User: What is the target, and where is its site?

Reply: It is a gas vesicle protein from Streptomyces. The site spans helices, a strand and nearby loops. Everything said here about structures and binding comes from computed predictions, not measurements.

User: The binder is an antibody Fv, numbered sequentially along each chain.

Target: MYLIHAHLRAPTGASLPYDAARRALALARPEERIEHVSAHPLALPHPVLGFYVLADSLDTAEGRVAQVCLRLLRDCHELAGWVLHRAEAPLVAPLGQGLLGPRETSSERSGLRRK

Starting design: VH: QVQLVQSGAEVKKPGASVKVSCKAFGYTFTDHYMHWVRQAPGQGLEWVGWIYPYNGLTNYAQKFQGRVTMTRDTSISTAYMELSRLRSDDTAVYYCARIDSDSDGLGIWGQGTMVTVSS VL: DIQMTQSPSSVSASVGDRVTIACRASESRILISNWYQQRPGKAPQLLIYANSELHSGVPSRFSGSGSGTDFTLTINSLQPEDFATYYCQQDNGLSETFGGGTKLEIK

Backbone model:
């Protein structure tokens, strides 16, 4: 299980729609193996959608997330003029919580409950 | 079922303008971006830009900024591309194209419109 | 402004051969490449989308791979009907850029 952050640049004055994560998940295809999408509309410098994806590699995970995001921006009227800035794993160090990477598939690491 | 039908061939002189149309069938015209792609004889594909028919938002390739105008008429499900100040190297087949809902790539293409610019 | 460098510009190969075509993008933040086949006198046809996904009806001898700036199209066991020109295309959500094309000639 990979966590991929899609950074979305808004047009001036626009906000991420409240249901963007739900729509992204609904637009995902079965073969893309998107398990969950979270929204971080106040993230800086740009709003973020967090994708939890089952993939055999980081490159595959990033490509799938990028494609689902481009589909979202294309298919949702409220997102006209938005741009996918990048899709990448978040830059994290193993400081307490750690990265949720591939072991999330029922293999738990310590710290996952720190909220 | 989904089909894009373009206007007929055009012959123009240098300095003129041309307006190519693309009529959409079999889908909700305002829900999908319309792309324009050209191909000069014996040359590669060149992206011109897109229009989003819902609100008329456009984005043009840098090469065409200031010379291309994309518009649409939602009442007849038709997109237009107008290219001004024509020169001989604008001679090309001009395609409209749409993302295929099943594949995320440009899977739906019009038949192409030949535009010939000659003196 | 994204540039796509496609190579080789042409290739001659025999039926049954394996052919690989490459594209390189000028920017590393672009993660999506699509691939098109164009037969003479016809509009382009989508082969591969999202780097590696086969379009409906495309034979499994076609495959795509890559990420970041480097993308490849591979044709295994080349067939006579594969004689065509092939184009890569980058999609960054704002603009599109095609590669220069690769003309595949069958010996």
């Amino acid at each position: 299980m990979y966590l991929i952050h899609a950074h979305l640049r808004a047009p001036t004055g626009a906000s991420l729609p409240y249901d963007a994560a739900r729509r992204a998940l609904a637009l995902a295809r079965p073969e893309e193996r998107i398990e969950h999408v979270s929204a971080h509309p106040l993230a800086l410098p740009h709003p973020v959608l967090g994708f939890y994806v089952l993939a055999d590699s980081l490159d595959t995970a990033e490509g799938r997330v990028a494609q689902v995001c481009l589909r979202l921006l294309r298919d949702c009227h409220e997102l006209a003029g938005w741009v996918l800035h990048r899709a990448e794993a978040p830059l994290v160090a193993p400081l307490g919580q750690g990265l949720l990477g591939p072991r999330e598939t029922s293999s738990e690491r310590s710290g996952l409950r720190r909220k | 079922q989904v089909q894009l039908v373009q206007s007929g061939a055009e012959v123009k002189k240098p300095g003129a303008s041309v307006k190519v149309s693309c009529k959409a069938f079999g889908y909700t015209f305002t829900d999908h971006y319309m792309h324009w792609v050209r191909q000069a004889p014996g040359q590669g594909l060149e992206w011109v830009g897109w229009i989003y028919p819902y609100n008329g938002l456009t984005n043009y390739a840098q090469k065409f900024q200031g010379r291309v105008t994309m518009t649409r008429d939602t009442s007849i499900s038709t997109a237009y591309m107008e290219l001004s100040r024509l020169r001989s190297d604008d001679t090309a087949v001009y395609y409209c194209a749409r993302i295929d809902s099943d594949s995320d790539g440009l899977g739906i293409w019009g038949q192409g419109t030949m535009v010939t610019v000659s003196s | 402004d994204i540039q796509m460098t496609q190579s080789p510009s042409s290739v001659s190969a025999s039926v049954g051969d394996r052919v690989t075509i490459a594209c390189r993008a000028s920017e590393s933040r672009i993660l999506i490449s699509n691939w098109y086949q164009q037969r003479p006198g016809k509009a382009p046809q989508l082969l591969i989308y999202a780097n590696s996904e086969l379009h409906s009806g495309v034979p499994s001898r076609f495959s795509g791979s890559g990420s970041g700036t480097d993308f490849t199209l591979t044709i295994n066991s080349l067939q006579p009907e594969d004689f065509a020109t092939y184009y890569c295309q980058q999609d960054n959500g704002l603009s599109e850029t095609f590669g220069g094309g690769t003309k595949l000639e069958i010996k």

Which target residues make up the site?

Reply: The helices supply E31, E32, D59, G63, A66, Q67, L70, R71, L73 and R74. The strand supplies V83 through A87, and loops add R29, C76, H77, A80 and G81.

User: The first round is heavy D31->T/D104->A. Heavy D31 grazes target H77. Heavy D104, in CDR-H3, forms salt bridges with target R29, R71 and R74, rests against Q67 and lies near the like-charged E32. How does the variant fare compared with the start?

Reply: It is predicted to fare far worse, with no reliable binding pose. Losing a negative charge among three arginines is the likely cause, though the two substitutions are not separated.

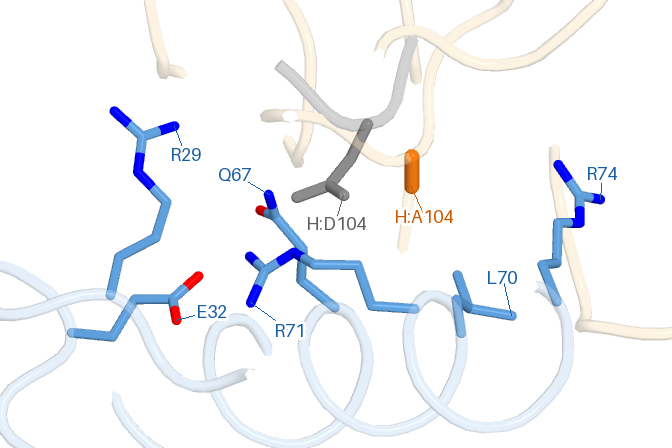
Heavy D104->A, old side chain gray and new orange, with target residues including R29, R71 and R74 in blue. The close-ups each come from a single predicted structure, whose polar contacts are dashed; the description keeps to bonds found in a majority of the models.

User: Next is heavy I99->V/D104->N. Both CDR-H3 residues contact target R74. Does this variant bind less well than the current lead?

Reply: Yes, far less well in the prediction, which finds no dependable placement. Asparagine keeps aspartate's size without its charge, and valine shortens a packing side chain. Either could contribute.

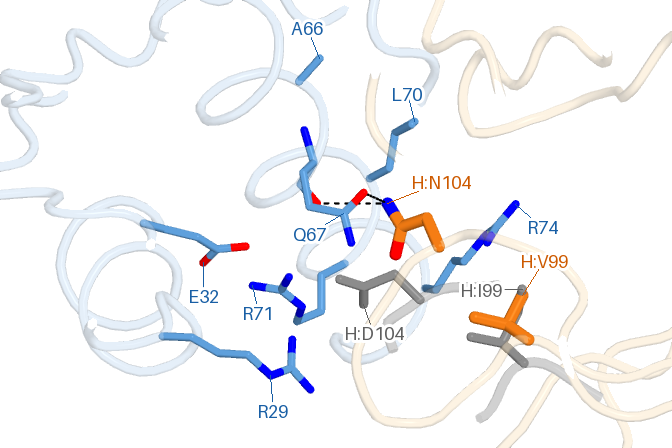
Heavy I99->V/D104->N with target R29, Q67, R71 and R74.

User: Heavy Y52, in CDR-H2, hydrogen-bonds to target H77 and lies against H77 and A80. Heavy G107, in CDR-H3, has no lasting target contact. Is the binder worse after heavy Y52->H/G107->S?

Reply: Yes, it is predicted to bind worse. Heavy H52 keeps target A80 but loses H77, heavy L57 leaves A80, and heavy S107 makes no steady contact. New hydrogen bonds join heavy Y33 and N55 to the target backbone at G81 and A80, and the heavy S103 backbone to target R74. These apparently do not make up for the losses.

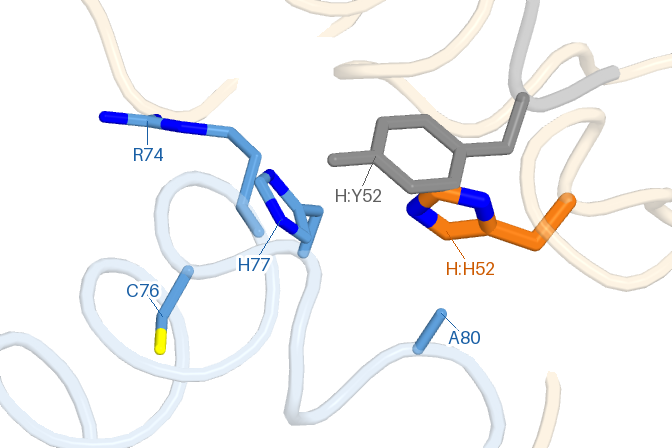
Heavy Y52->H with target R74, C76, H77 and A80.

User: Heavy L57, in CDR-H2, touches target A80, and light L31, in CDR-L1, touches target A66. Does binding survive heavy L57->M/light L31->K intact?

Reply: No, modelled binding weakens sharply, leaving no trustworthy contacts to inspect. A charged lysine may suit the surface around target A66 poorly, but the methionine could also matter.

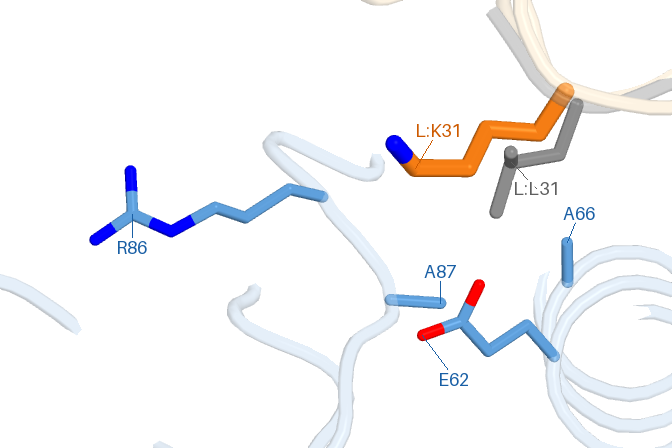
Light L31->K overlaid on the earlier pose, with target E62, A66, R86 and A87.

User: Heavy D104->E alone changes the residue that bridges the three target arginines. Is binding increased, decreased or unchanged?

Reply: Greatly decreased, by prediction, and no convincing pose emerges. Glutamate keeps the charge and adds one methylene, so charge alone seems insufficient. The arginines probably need the carboxylate at aspartate's shorter reach.

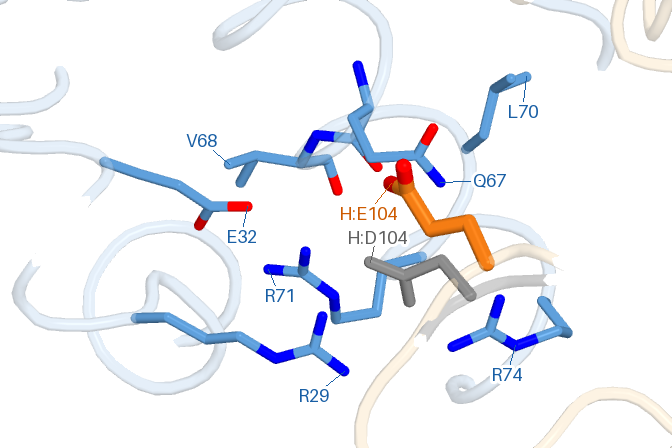
Heavy D104->E overlaid on the earlier pose, with target R29, E32, R71 and R74.

User: Heavy Y52 hydrogen-bonds to target H77, and the backbone of heavy S101, in CDR-H3, to target R29. Is heavy Y52->F/S101->L favourable or unfavourable?

Reply: Strongly unfavourable as computed, with the binder's position uncertain. Phenylalanine lacks tyrosine's hydrogen-bonding hydroxyl, while leucine might crowd CDR-H3. Their shares of the loss are unknown.

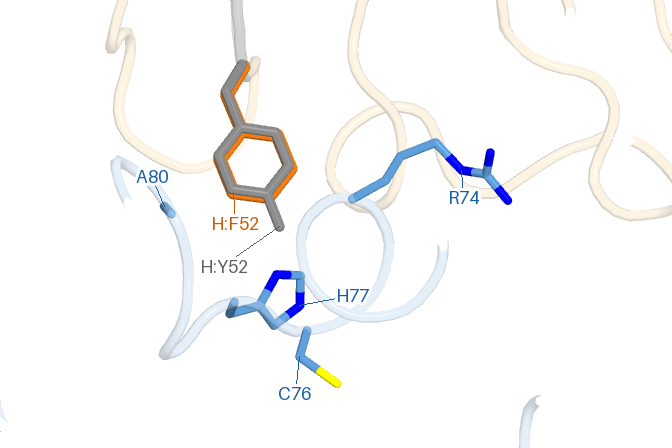
Heavy Y52->F overlaid on the earlier pose, with target H77 and A80.

User: Now take heavy D104->P/light R29->V. The aspartate faces the target arginines, while light R29, in CDR-L1, brushes target H85. How does this fare against the current lead?

Reply: Far worse in the prediction, without a credible pose. Proline removes the charge and constrains the backbone, which could explain the result whatever the valine does.

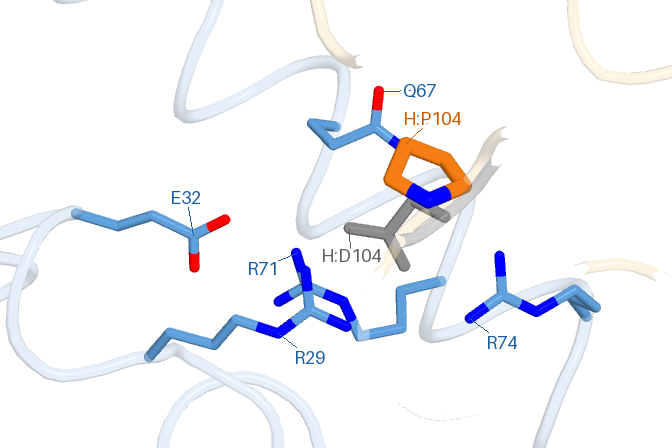
Heavy D104->P overlaid on the earlier pose, with target R29, R71 and R74.

User: Light R29->Q changes only that residue beside target H85. Does it bind less well?

Reply: No, it is expected to bind about as well. The glutamine skims target R86, and light D91 gains a salt bridge with target R74. The binder's arginine therefore seems dispensable here. The start remains the current lead.

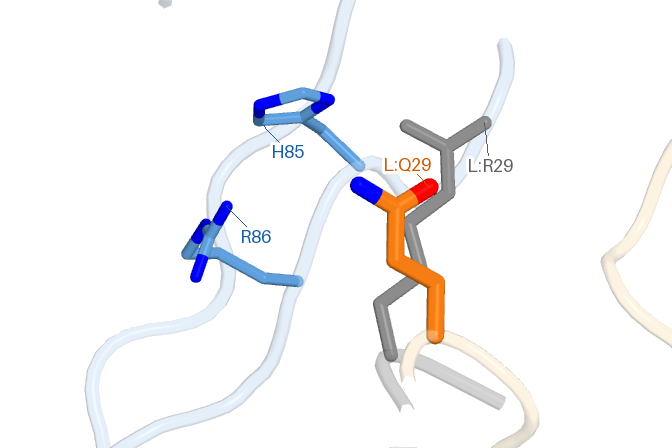
Light R29->Q with target H85 and R86.

User: Heavy S103, in CDR-H3, just reaches target R29, and light L94, in CDR-L3, sits against target V83. Is the binder worse after heavy S103->E/light L94->F?

Reply: Yes, predicted binding is far worse, and no pose is reliable. The glutamate might disturb the neighbouring salt bridges of heavy D104, or the phenylalanine might fit poorly. This round cannot distinguish them.

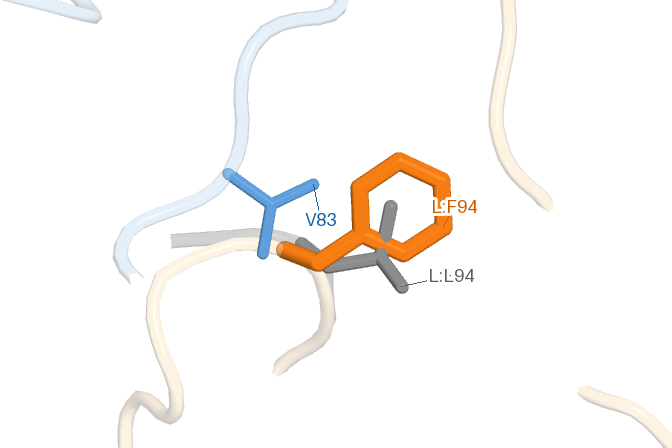
Light L94->F overlaid on the earlier pose, with target V83.

User: Heavy Y54, in CDR-H2, leans on target H77, and light L31 on target A66. Does binding survive heavy Y54->F/light L31->P intact?

Reply: Yes, and it is predicted to improve, making this the current lead. Heavy F54 still meets target H77, while light P31 only grazes target G63 and A66. Light R29 and I30 gain packing against target R86 and L84 respectively, though light I32 loses target L70. Proline may shape CDR-L1 toward the strand, but its effect is not isolated.

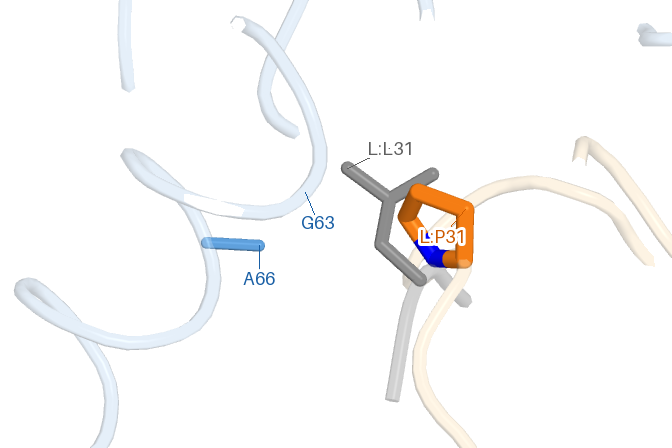
Light L31->P with target G63 and A66, the old binder overlaid on the new pose.

User: In that lead, heavy F54 contacts target H77 and light L94 contacts target V83. Classify the effect of heavy F54->T/light L94->F on binding.

Reply: Greatly decreased, as modelled, with no dependable pose. Threonine removes the ring beside target H77, a plausible cost. However, light F94 has now appeared in two losing pairs and may contribute.

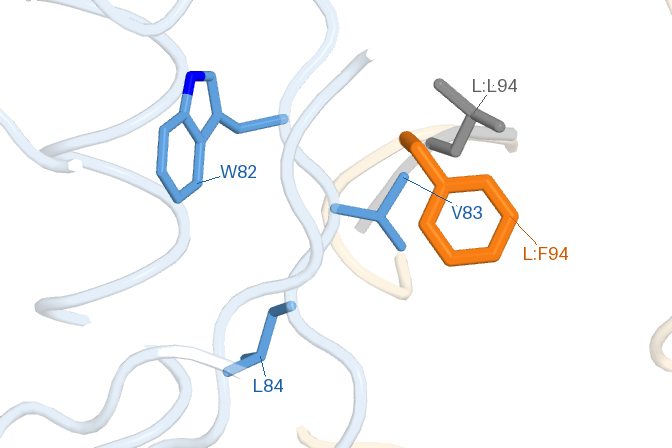
Light L94->F overlaid on the earlier pose, with target W82, V83 and L84.

User: Light P31 lightly touches target G63 and A66. State whether light P31->K alone is favourable or unfavourable.

Reply: Strongly unfavourable in the prediction, which cannot place the binder with confidence. Here one substitution accounts for the loss. A long, charged residue with a freer backbone may upset the shape of CDR-L1.

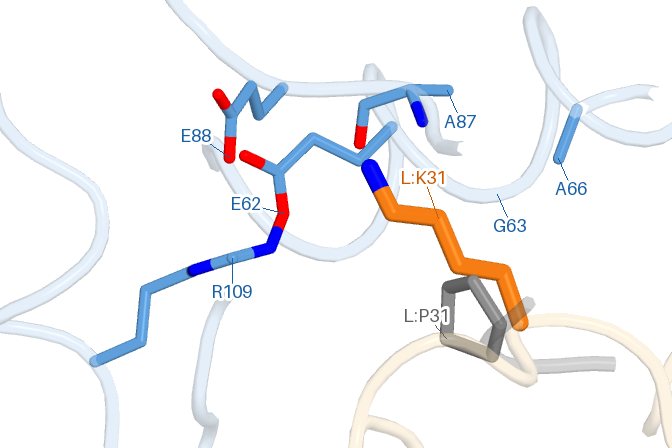
Light P31->K overlaid on the earlier pose, with target E62, G63 and A66.

User: The next round is heavy F54->Y/light N92->S. Heavy F54 rests on target H77, and light N92, in CDR-L3, skims target V83 and L84. How does it fare against the current lead?

Reply: It fares better in the prediction, and both substitutions carry forward. The restored heavy Y54 keeps target H77, and light S92 just reaches target L70. These contacts do not explain the gain.

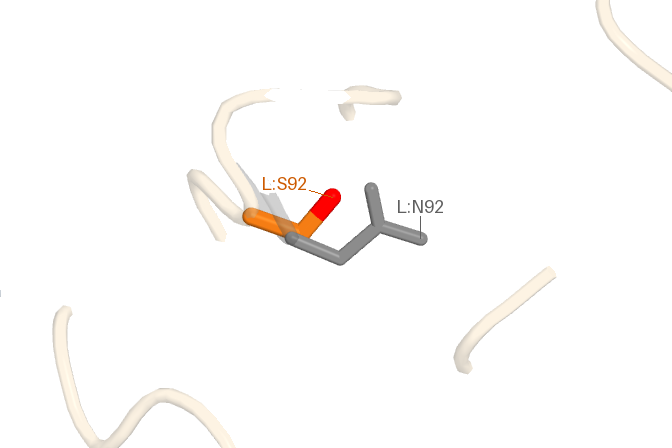
Light N92->S, with no target residue close enough to be drawn.

User: Light L94->Y replaces the leucine against target V83. Does this variant bind less well than the current lead?

Reply: No, it is predicted to bind better and becomes the current lead. Tyrosine also lies against target V83, perhaps covering it more fully. The phenylalanine variants may therefore have suffered from their accompanying substitutions, or the hydroxyl may matter in a way the contacts do not show.

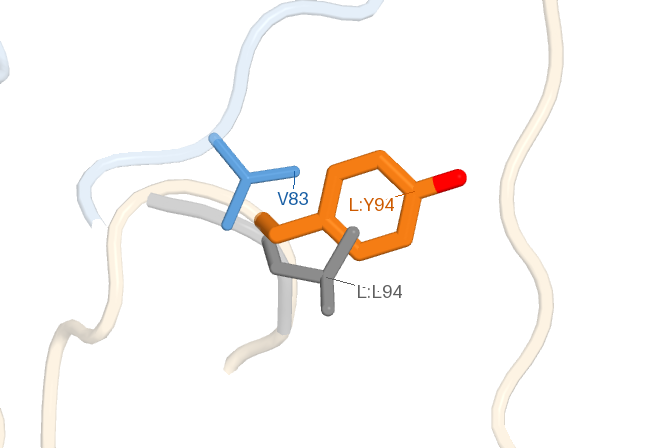
Light L94->Y with target V83.

User: Heavy Y52 still engages target H77 and A80, and light P31 grazes target G63 and A66. Is the binder worse after heavy Y52->H/light P31->K?

Reply: Yes, computed binding is far worse. Heavy H52 keeps only target A80, while light K31 touches target A66 and forms a salt bridge with E62. Heavy Y33 and S101 gain hydrogen bonds, but heavy L57, light R29 and light I32 lose their packing against target A80, H85 and L70 respectively. The new polar contacts apparently cannot replace the lost fit.

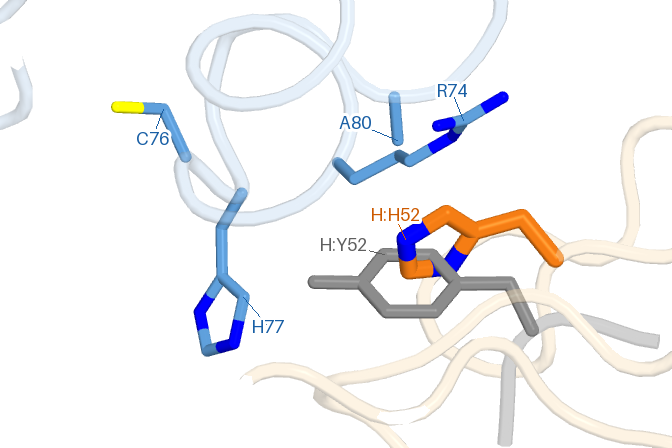
Heavy Y52->H with target R74, C76, H77 and A80.

User: Which design is best overall?

Reply: The one carrying light L31->P/N92->S/L94->Y with the starting heavy chain. It is predicted to bind far better than the start, with a confidently modelled interface.

Its sequence: VH: QVQLVQSGAEVKKPGASVKVSCKAFGYTFTDHYMHWVRQAPGQGLEWVGWIYPYNGLTNYAQKFQGRVTMTRDTSISTAYMELSRLRSDDTAVYYCARIDSDSDGLGIWGQGTMVTVSS VL: DIQMTQSPSSVSASVGDRVTIACRASESRIPISNWYQQRPGKAPQLLIYANSELHSGVPSRFSGSGSGTDFTLTINSLQPEDFATYYCQQDSGYSETFGGGTKLEIK

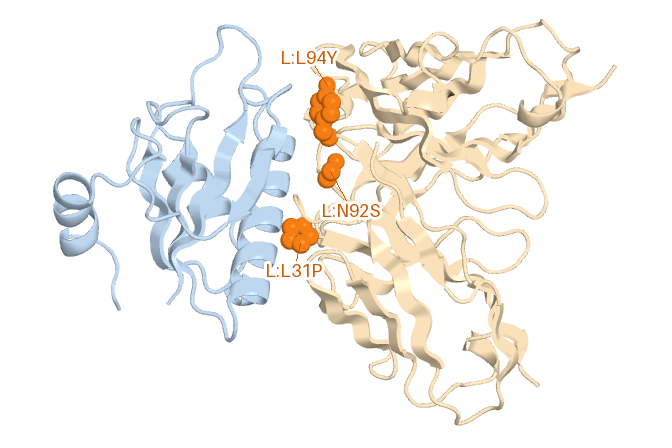
The whole final complex, target pale blue and binder pale orange, with side chains that differ from the start as orange spheres.

User: What does this target want from a binder?

Reply: The predictions favour well-placed acids facing its arginines. In the best design, heavy D104 pairs with target R29 and R71, while light D91 and E96 pair with target R74, which heavy Y33 and I99 also contact.

Around that centre, they favour tyrosine at heavy 52 and an aromatic ring at heavy 54 against target H77, plus tyrosine at light 94 against target V83. Light I30 and I32 supply nonpolar packing on the strand and helix. Light P31 and S92 each arrive in an improving pair, and light 29 tolerates glutamine in the starting design.

They argue against lysine at light 31 and against replacing heavy D104, even with glutamate. Every variant replacing heavy Y52 also loses ground, though always alongside another substitution. An added salt bridge or hydrogen bond seems a poor trade here when existing packing is lost.